Side-chain changes in a nanobody designed against a DUF3168 domain-containing protein

The starting design was a 114-residue nanobody (VHH), modelled with its CDR loops and a framework face against a DUF3168 domain-containing protein from Burkholderiales. All structures and binding effects described here were predicted by computation, and none was measured.

Target sequence, possibly a single domain: MSIQNQLFTLLSGGATLAGARIYPLTAPDGVVRPYITYQRIFSNSENVLSGSTNLFNTRMQIDMYALIYFDAISLAAQVDSLMSSWIVQNVSLLSRDFYEDAVKLFRVSVDYSIWH

Starting design: QVQLQESGGGLVQAGGSLRLSCAASGSSFSFDYAGWYRQAPGKQREFVAISNDKSAFYAGSVKGRFTISRDNAKNTVYLQMNSLEPEDTAVYYCNVFVDRKEYWGQGTQVTVSA

Predicted starting complex, target first:
Amino acid sequence: MSIQNQLFTLLSGGATLAGARIYPLTAPDGVVRPYITYQRIFSNSENVLSGSTNLFNTRMQIDMYALIYFDAISLAAQVDSLMSSWIVQNVSLLSRDFYEDAVKLFRVSVDYSIWH
Amino acid sequence: QVQLQESGGGLVQAGGSLRLSCAASGSSFSFDYAGWYRQAPGKQREFVAISNDKSAFYAGSVKGRFTISRDNAKNTVYLQMNSLEPEDTAVYYCNVFVDRKEYWGQGTQVTVSA
């Protein structure tokens, strides 16, 4: 199972404000708010001289979209709680807040480093 | 508990200005953000402006005309509204995040006549 599929399972099963509205890359037009998108930024493999570890480090961008700023922040906190309790080792790297005027949504964007 | 007191609404002619104020009161006056939403009759509540400690965000329809500012010592947020248009007519709601909770004001009416 890909790390993207494992992340989807974690987020969609977590009973967040987004429910099951978790989408790779972009959400469908007219999606109910709030919702989450995720995308892989890059992935690196880890190997040692004694053999392959099959360990990867993936940088994943997770975006929380909402009509009300409080909802975007609350959703981001819920995602952080899920990521913190996840058996897959990870750490948050960067968080930024945006208002996307073209679609009238707040976006909270968080990058995670994930080891899998 | 946090109590919000909004002021500054009223009737103004098109092209005029108003300044809205929202003061948060209580024993604690630390907040992460404060801002304004508005709702015209028959429409959904829409975002106007929000400020945190470092940045301000504006709806495109008010950018350049409205300015949000904060006085952290008074735990008060302001909305300076210039070049008002009839389309700005709405109830304006103060929105703050204080002590890990969101609070909304009761709203203040702004009416812009032609």
């Amino acid at each position: 199972m890909s790390i993207q599929n494992q992340l989807f399972t974690l987020l969609s099963g977590g009973a967040t404000l987004a429910g099951a509205r978790i989408y790779p890359l972009t959400a469908p037009d007219g999606v109910v708010r709030p919702y989450i998108t995720y995308q892989r930024i890059f992935s690196n493999s880890e190997n040692v001289l004694s053999g392959s570890t099959n360990l990867f480090n993936t940088r994943m961008q997770i975006d929380m979209y909402a009509l009300i700023y409080f909802d975007a922040i609350s959703l981001a906190a819920q995602v952080d709680s899920l990521m913190s309790s996840w058996i897959v080792q990870n750490v948050s790297l960067l968080s930024r807040d945006f208002y996307e005027d073209a679609v009238k949504l707040f976006r909270v964007s968080v990058d995670y480093s994930i080891w899998h | 508990q946090v109590q919000l007191q909004e002021s500054g609404g009223g009737l103004v002619q098109a092209g005029g200005s108003l300044r809205l104020s929202c003061a948060a009161s209580g024993s604690s006056f630390s907040f992460d953000y404060a801002g304004w939403y508005r709702q015209a009759p028959g429409k959904q509540r829409e975002f106007v402006a929000i400020s945190n400690d470092k940045s301000a965000f504006y709806a495109g329809s008010v950018k350049g005309r409205f300015t949000i500012s904060r006085d952290n010592a008074k735990n008060t947020v302001y909305l300076q509204m210039n070049s008002l248009e009839p389309e700005d007519t709405a109830v304006y709601y103060c929105n703050v995040f204080v002590d890990r909770k969101e609070y909304w004001g009761q709203g203040t009416q702004v009416t812009v006549s032609a």

Residues are numbered sequentially along each chain, not by an antibody scheme. Binder Tyr33 (CDR1) lay against target Tyr69, Phe70 and Ile73, all helical, and hydrogen-bonded to the Phe70 backbone. Binder Ile50 (CDR2) met Tyr69, while Phe97 and Glu102 (CDR3) met Phe70. Framework Tyr37 and Trp104 covered target Ile68, with Tyr37 also hydrogen-bonding to the Tyr69 backbone. Nearby, binder Phe47 rested on target strand residues Tyr99 and Phe106, binder Phe57 (CDR2) reached Asp97 and Tyr99, and the binder's Gly60 backbone hydrogen-bonded to Asp101. Each variant was compared with the working design, the best found up to that point.

(1) Changing tyrosine 33 to arginine and isoleucine 50 to asparagine made the design rank far lower. Both original side chains had contacted target Tyr69, and the variant could not be placed reliably. Charged and polar groups probably suited this aromatic patch poorly, although the effects of the two changes could not be separated.

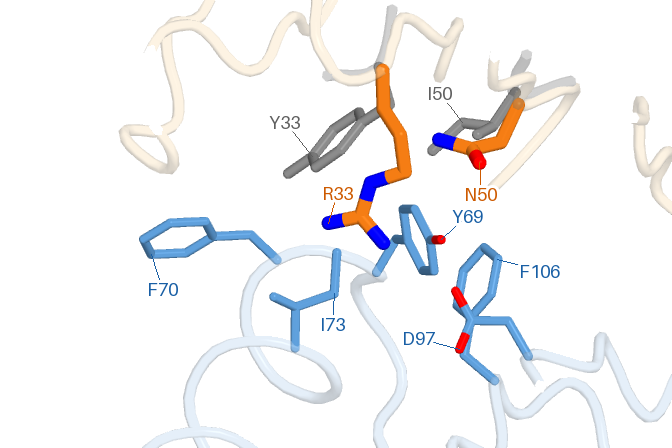
Tyrosine 33 to arginine and isoleucine 50 to asparagine, overlaid on the earlier pose near target Tyr69, Phe70 and Ile73, with old side chains gray, new ones orange and target residues blue. In every panel, a dashed line is a polar contact in that particular model; only those that persist from model to model count as bonds in the text.

(2) Isoleucine 50 to tryptophan was computed to be unfavorable. The compact isoleucine had fitted against target Tyr69, whereas tryptophan gave no dependable pose. Since both are hydrophobic, the size or shape of the indole ring was the likelier difficulty.

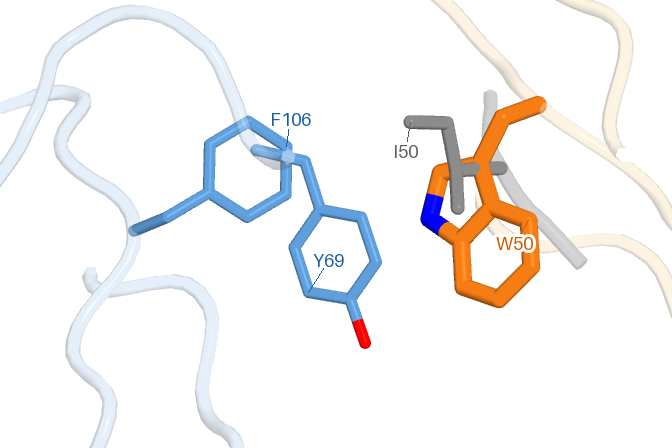
Isoleucine 50 to tryptophan, with target Tyr69 and Phe106.

(3) With tyrosine 33 changed to asparagine, the variant ranked much lower. Its position on the target was uncertain. Asparagine can form hydrogen bonds, but it presumably lacked the reach and broad surface with which tyrosine had covered target Tyr69, Phe70 and Ile73.

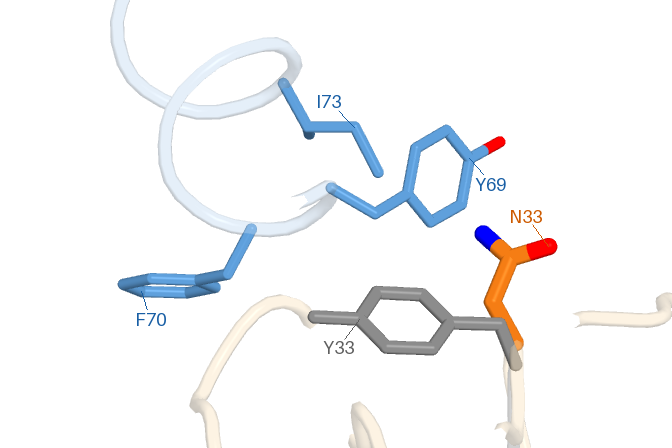
Tyrosine 33 to asparagine, overlaid on the earlier pose beside target Tyr69, Phe70 and Ile73.

(4) Tyrosine 33 to glutamate, combined with tyrosine 58 to isoleucine, was computed to be strongly unfavorable. Binder Tyr58, in CDR2, had only grazed target Tyr99, whereas Tyr33 had been central to the contact with the helix. No reliable pose emerged, and the earlier contacts made position 33 the likelier cause.

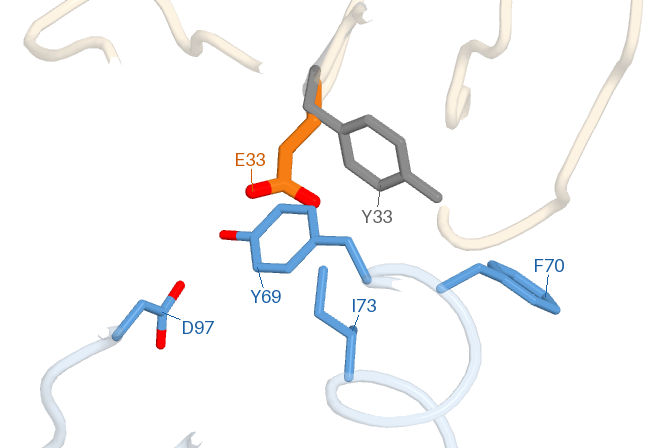
Tyrosine 33 to glutamate, overlaid on the earlier pose near target Tyr69, Phe70, Ile73 and Asp97.

(5) Tyrosine 33 to glutamate alone ranked far below the working design. The binding mode was again unresolved, so this change was sufficient for a large drop without any change at position 58. A carboxylate is costly to strip of water and was probably a poor substitute for a ring against target Tyr69, Phe70 and Ile73.

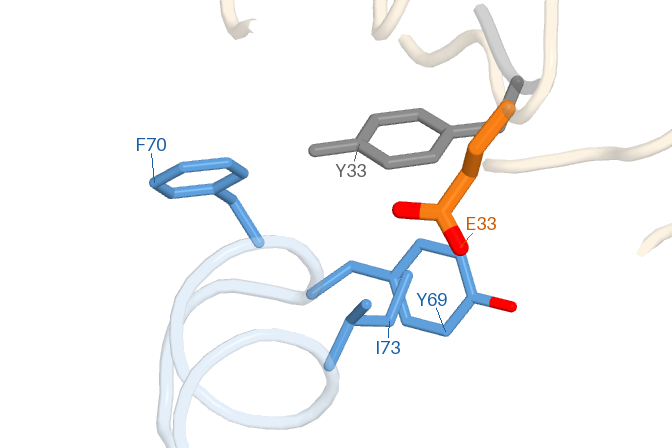
Tyrosine 33 to glutamate, overlaid on the earlier pose beside target Tyr69, Phe70 and Ile73.

(6) A variant with phenylalanine 57 changed to methionine and glutamate 102 to phenylalanine ranked lower. Binder Phe57 had lain against target Asp97 and Tyr99, but methionine only brushed Tyr99 and Phe106. The new Phe102 contacted target Phe70, as glutamate had. The binder shifted, and its Tyr33 lost both the hydrogen bond to the Phe70 backbone and the contact with Ile73. These losses may have outweighed a new salt bridge between binder Glu46 and target Lys104, though neither change could be singled out.

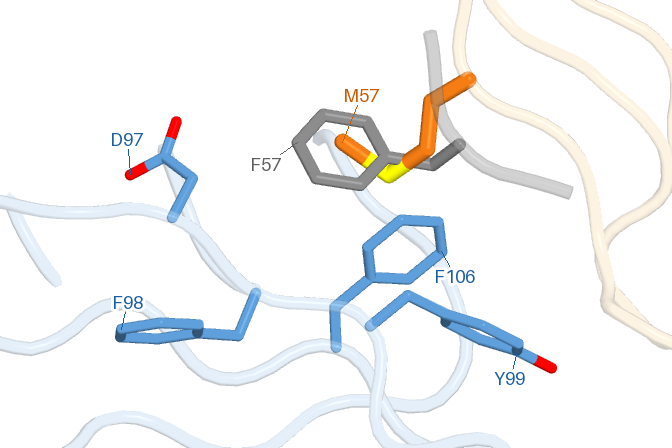
Phenylalanine 57 to methionine, with target Asp97, Tyr99 and Phe106.

(7) The computed effect of isoleucine 50 to tyrosine was strongly unfavorable. No trustworthy pose replaced the one in which isoleucine met target Tyr69. Like tryptophan, tyrosine may have been the wrong shape for this space, but size alone did not explain why the smaller ring fared worse.

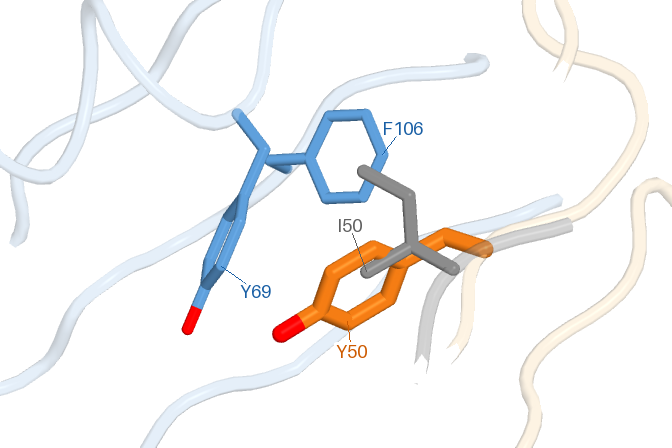
Isoleucine 50 to tyrosine, with target Tyr69 and Phe106.

(8) Pairing isoleucine 50 to tyrosine with phenylalanine 57 to tyrosine gave a far lower rank. The second change added only a hydroxyl to the ring that had met target Asp97 and Tyr99, and the binder's placement remained doubtful. Because Tyr50 had caused a large drop by itself, little could be learned about Tyr57.

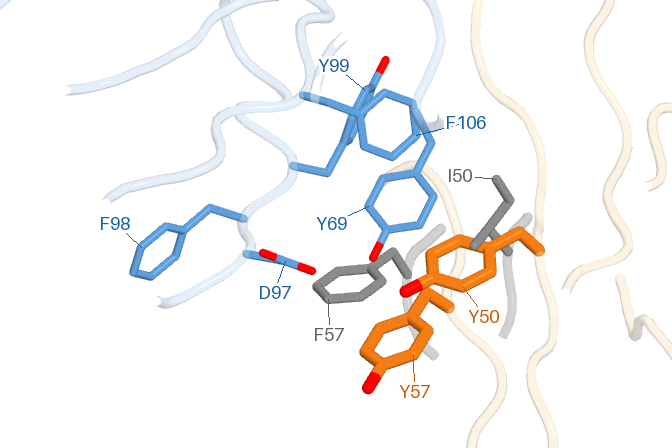
Isoleucine 50 to tyrosine and phenylalanine 57 to tyrosine, with target Tyr69, Asp97, Tyr99 and Phe106.

(9) Isoleucine 50 to lysine together with phenylalanine 57 to isoleucine ranked much lower. The pair introduced a charge at the position facing target Tyr69 and removed the ring facing Tyr99. Either could have disturbed the interface, and the model offered no firm pose to distinguish them.

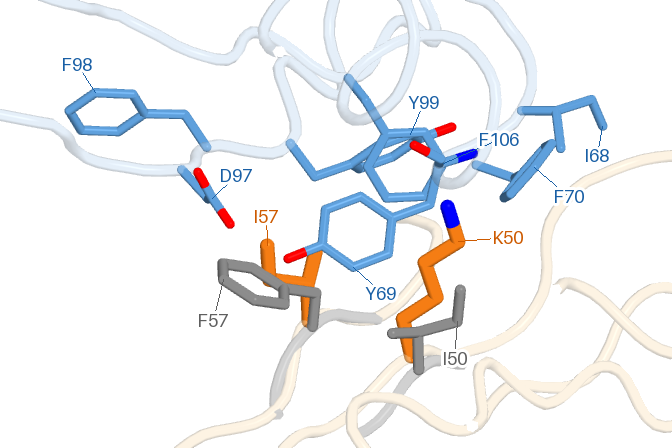
Isoleucine 50 to lysine and phenylalanine 57 to isoleucine, overlaid on the earlier pose near target Tyr69, Asp97, Tyr99 and Phe106.

(10) Glutamate 102 to arginine was computed to be highly unfavorable. Glutamate had rested against target Phe70, and the variant had no well-defined pose. Arginine might have been expected to pair with nearby target Asp71, so the contacts did not readily explain the result. The longer side chain may have crowded Phe70 or disturbed CDR3.

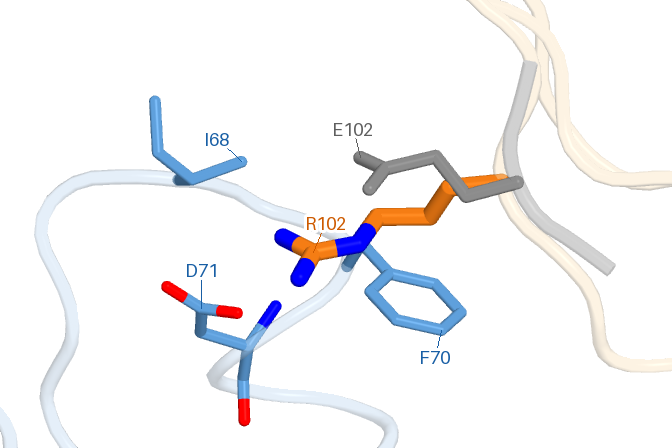
Glutamate 102 to arginine, overlaid on the earlier pose near target Ile68, Phe70 and Asp71.

(11) When alanine 59, in CDR2, was changed to leucine, the design ranked lower. Alanine had made only glancing contact with target Tyr99 and Asp101, and the leucine variant could not be positioned with confidence. Its extra bulk possibly interfered with the close approach of neighboring binder Gly60 to Asp101.

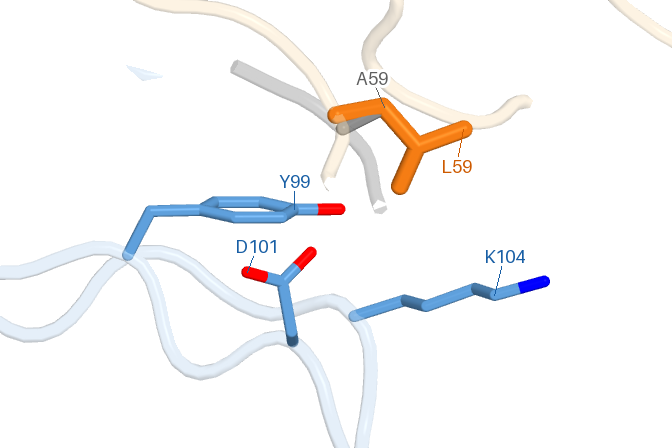
Alanine 59 to leucine, with target Tyr99, Asp101 and Lys104.

(12) Lysine 54 to glycine, also in CDR2, left the rank essentially unchanged. Neither residue made a consistent contact with the target, which probably explained the tolerance. Elsewhere, binder Tyr37 gained contact with target Phe106, and binder Phe57 lost contact with Asp97. The change was not kept, and the starting design remained the working design.

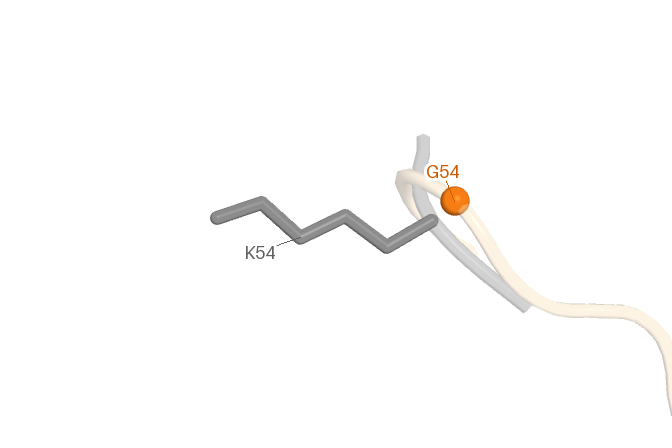
Lysine 54 to glycine, with the old binder overlaid on the new pose and no target residue close enough to be drawn.

(13) Tyrosine 33 to threonine with alanine 59 to serine was computed to be very unfavorable. Serine added a hydroxyl near target Tyr99 and Asp101, while threonine removed the ring that had spanned the helix. The pose was uncertain. Variants 3 and 5 suggested that losing the ring was the main cause, but neither change was tested alone.

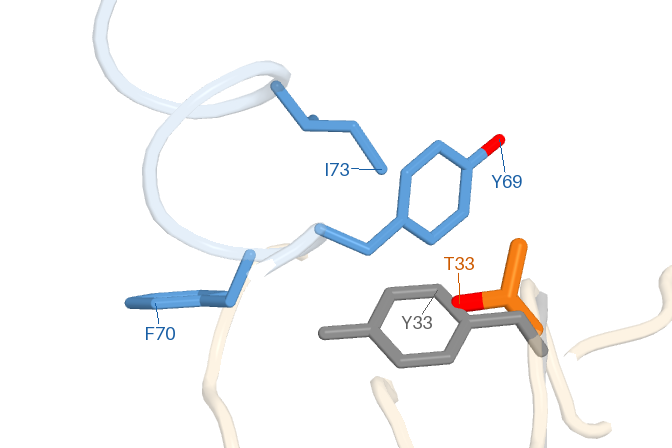
Tyrosine 33 to threonine, overlaid on the earlier pose beside target Tyr69, Phe70 and Ile73.

(14) With phenylalanine 97 changed to valine, the variant ranked higher and became the working design. Valine kept the contact with target Phe70, and the smaller side chain may have let the framework settle more closely. Binder Gln44 gained a hydrogen bond to target Arg33, binder Glu46 formed a salt bridge with Lys104, and binder Tyr37 reached Phe106, while binder Phe57 lost contact with Asp97. Apart from the Gln44 bond, these differences had also appeared in variant 6 or 12 without improving the rank, so none was a sure explanation by itself.

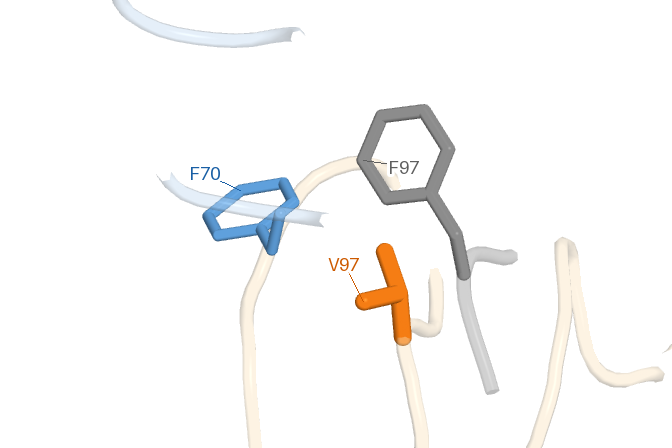
Phenylalanine 97 to valine, with target Phe70.

(15) Isoleucine 50 to glutamate ranked far below the new working design. The model found no convincing placement once a carboxylate replaced the hydrocarbon against target Tyr69. Taken with the aromatic variants, this suggested that the position needed both nonpolar character and a compact shape.

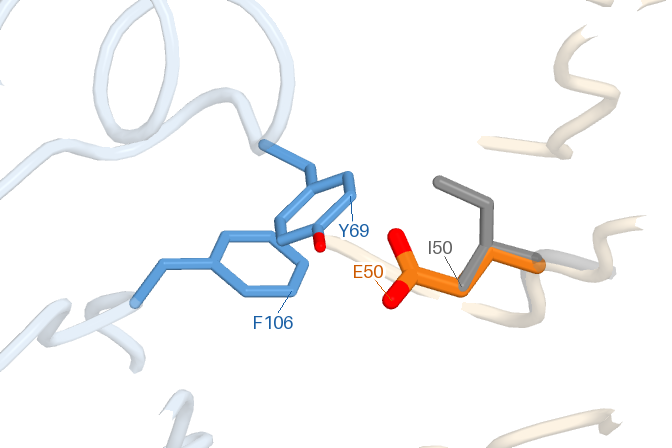
Isoleucine 50 to glutamate, overlaid on the earlier pose near target Tyr69 and Phe106.

(16) Tyrosine 33 to tryptophan with arginine 100 to glutamine was computed to be favorable, and both changes were kept. Tryptophan maintained contact with target Tyr69 and Phe70, though not with Ile73. In CDR3, Gln100 only skimmed Phe70, as arginine had. The broad indole may have covered the target's rings better, or removing the positive charge may have helped, but the pairing left the credit undivided.

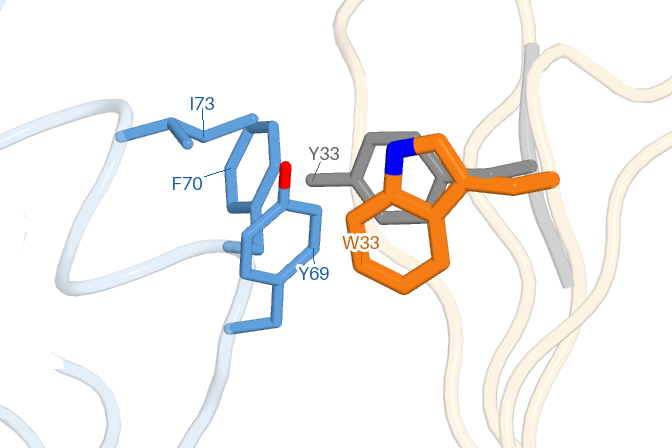
Tyrosine 33 to tryptophan, with target Tyr69, Phe70 and Ile73.

Variant 16 was the best design overall, carrying Trp33, Val97 and Gln100. It ranked far higher than the starting design, and its interface was predicted with moderate confidence.

Final design: QVQLQESGGGLVQAGGSLRLSCAASGSSFSFDWAGWYRQAPGKQREFVAISNDKSAFYAGSVKGRFTISRDNAKNTVYLQMNSLEPEDTAVYYCNVVVDQKEYWGQGTQVTVSA

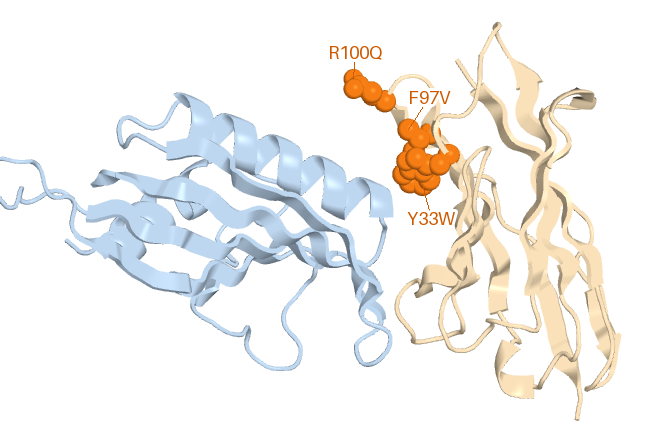
The whole final complex, with the target pale blue, the binder pale orange and side chains that differ from the start shown as orange spheres.

Overall, the predictions favored nonpolar coverage of target Tyr69 and Phe70, using a large aromatic side chain at binder position 33, isoleucine at 50 and valine rather than phenylalanine at 97. Binder Tyr37, Phe47, Phe57 and Trp104 extended this surface over target Ile68, Tyr99 and Phe106. Binder Gln44, Glu46 and the Gly60 backbone supplied polar links to target Arg33, Lys104 and Asp101, respectively. Of these supporting positions only 57 was varied, and never alone, so their importance was inferred from the modelled contacts. The predictions argued against small polar or acidic residues at binder position 33, aromatic or acidic residues at 50, and leucine at 59. They also preferred glutamate to arginine at 102, even though that glutamate ended up near the like charge of target Asp71.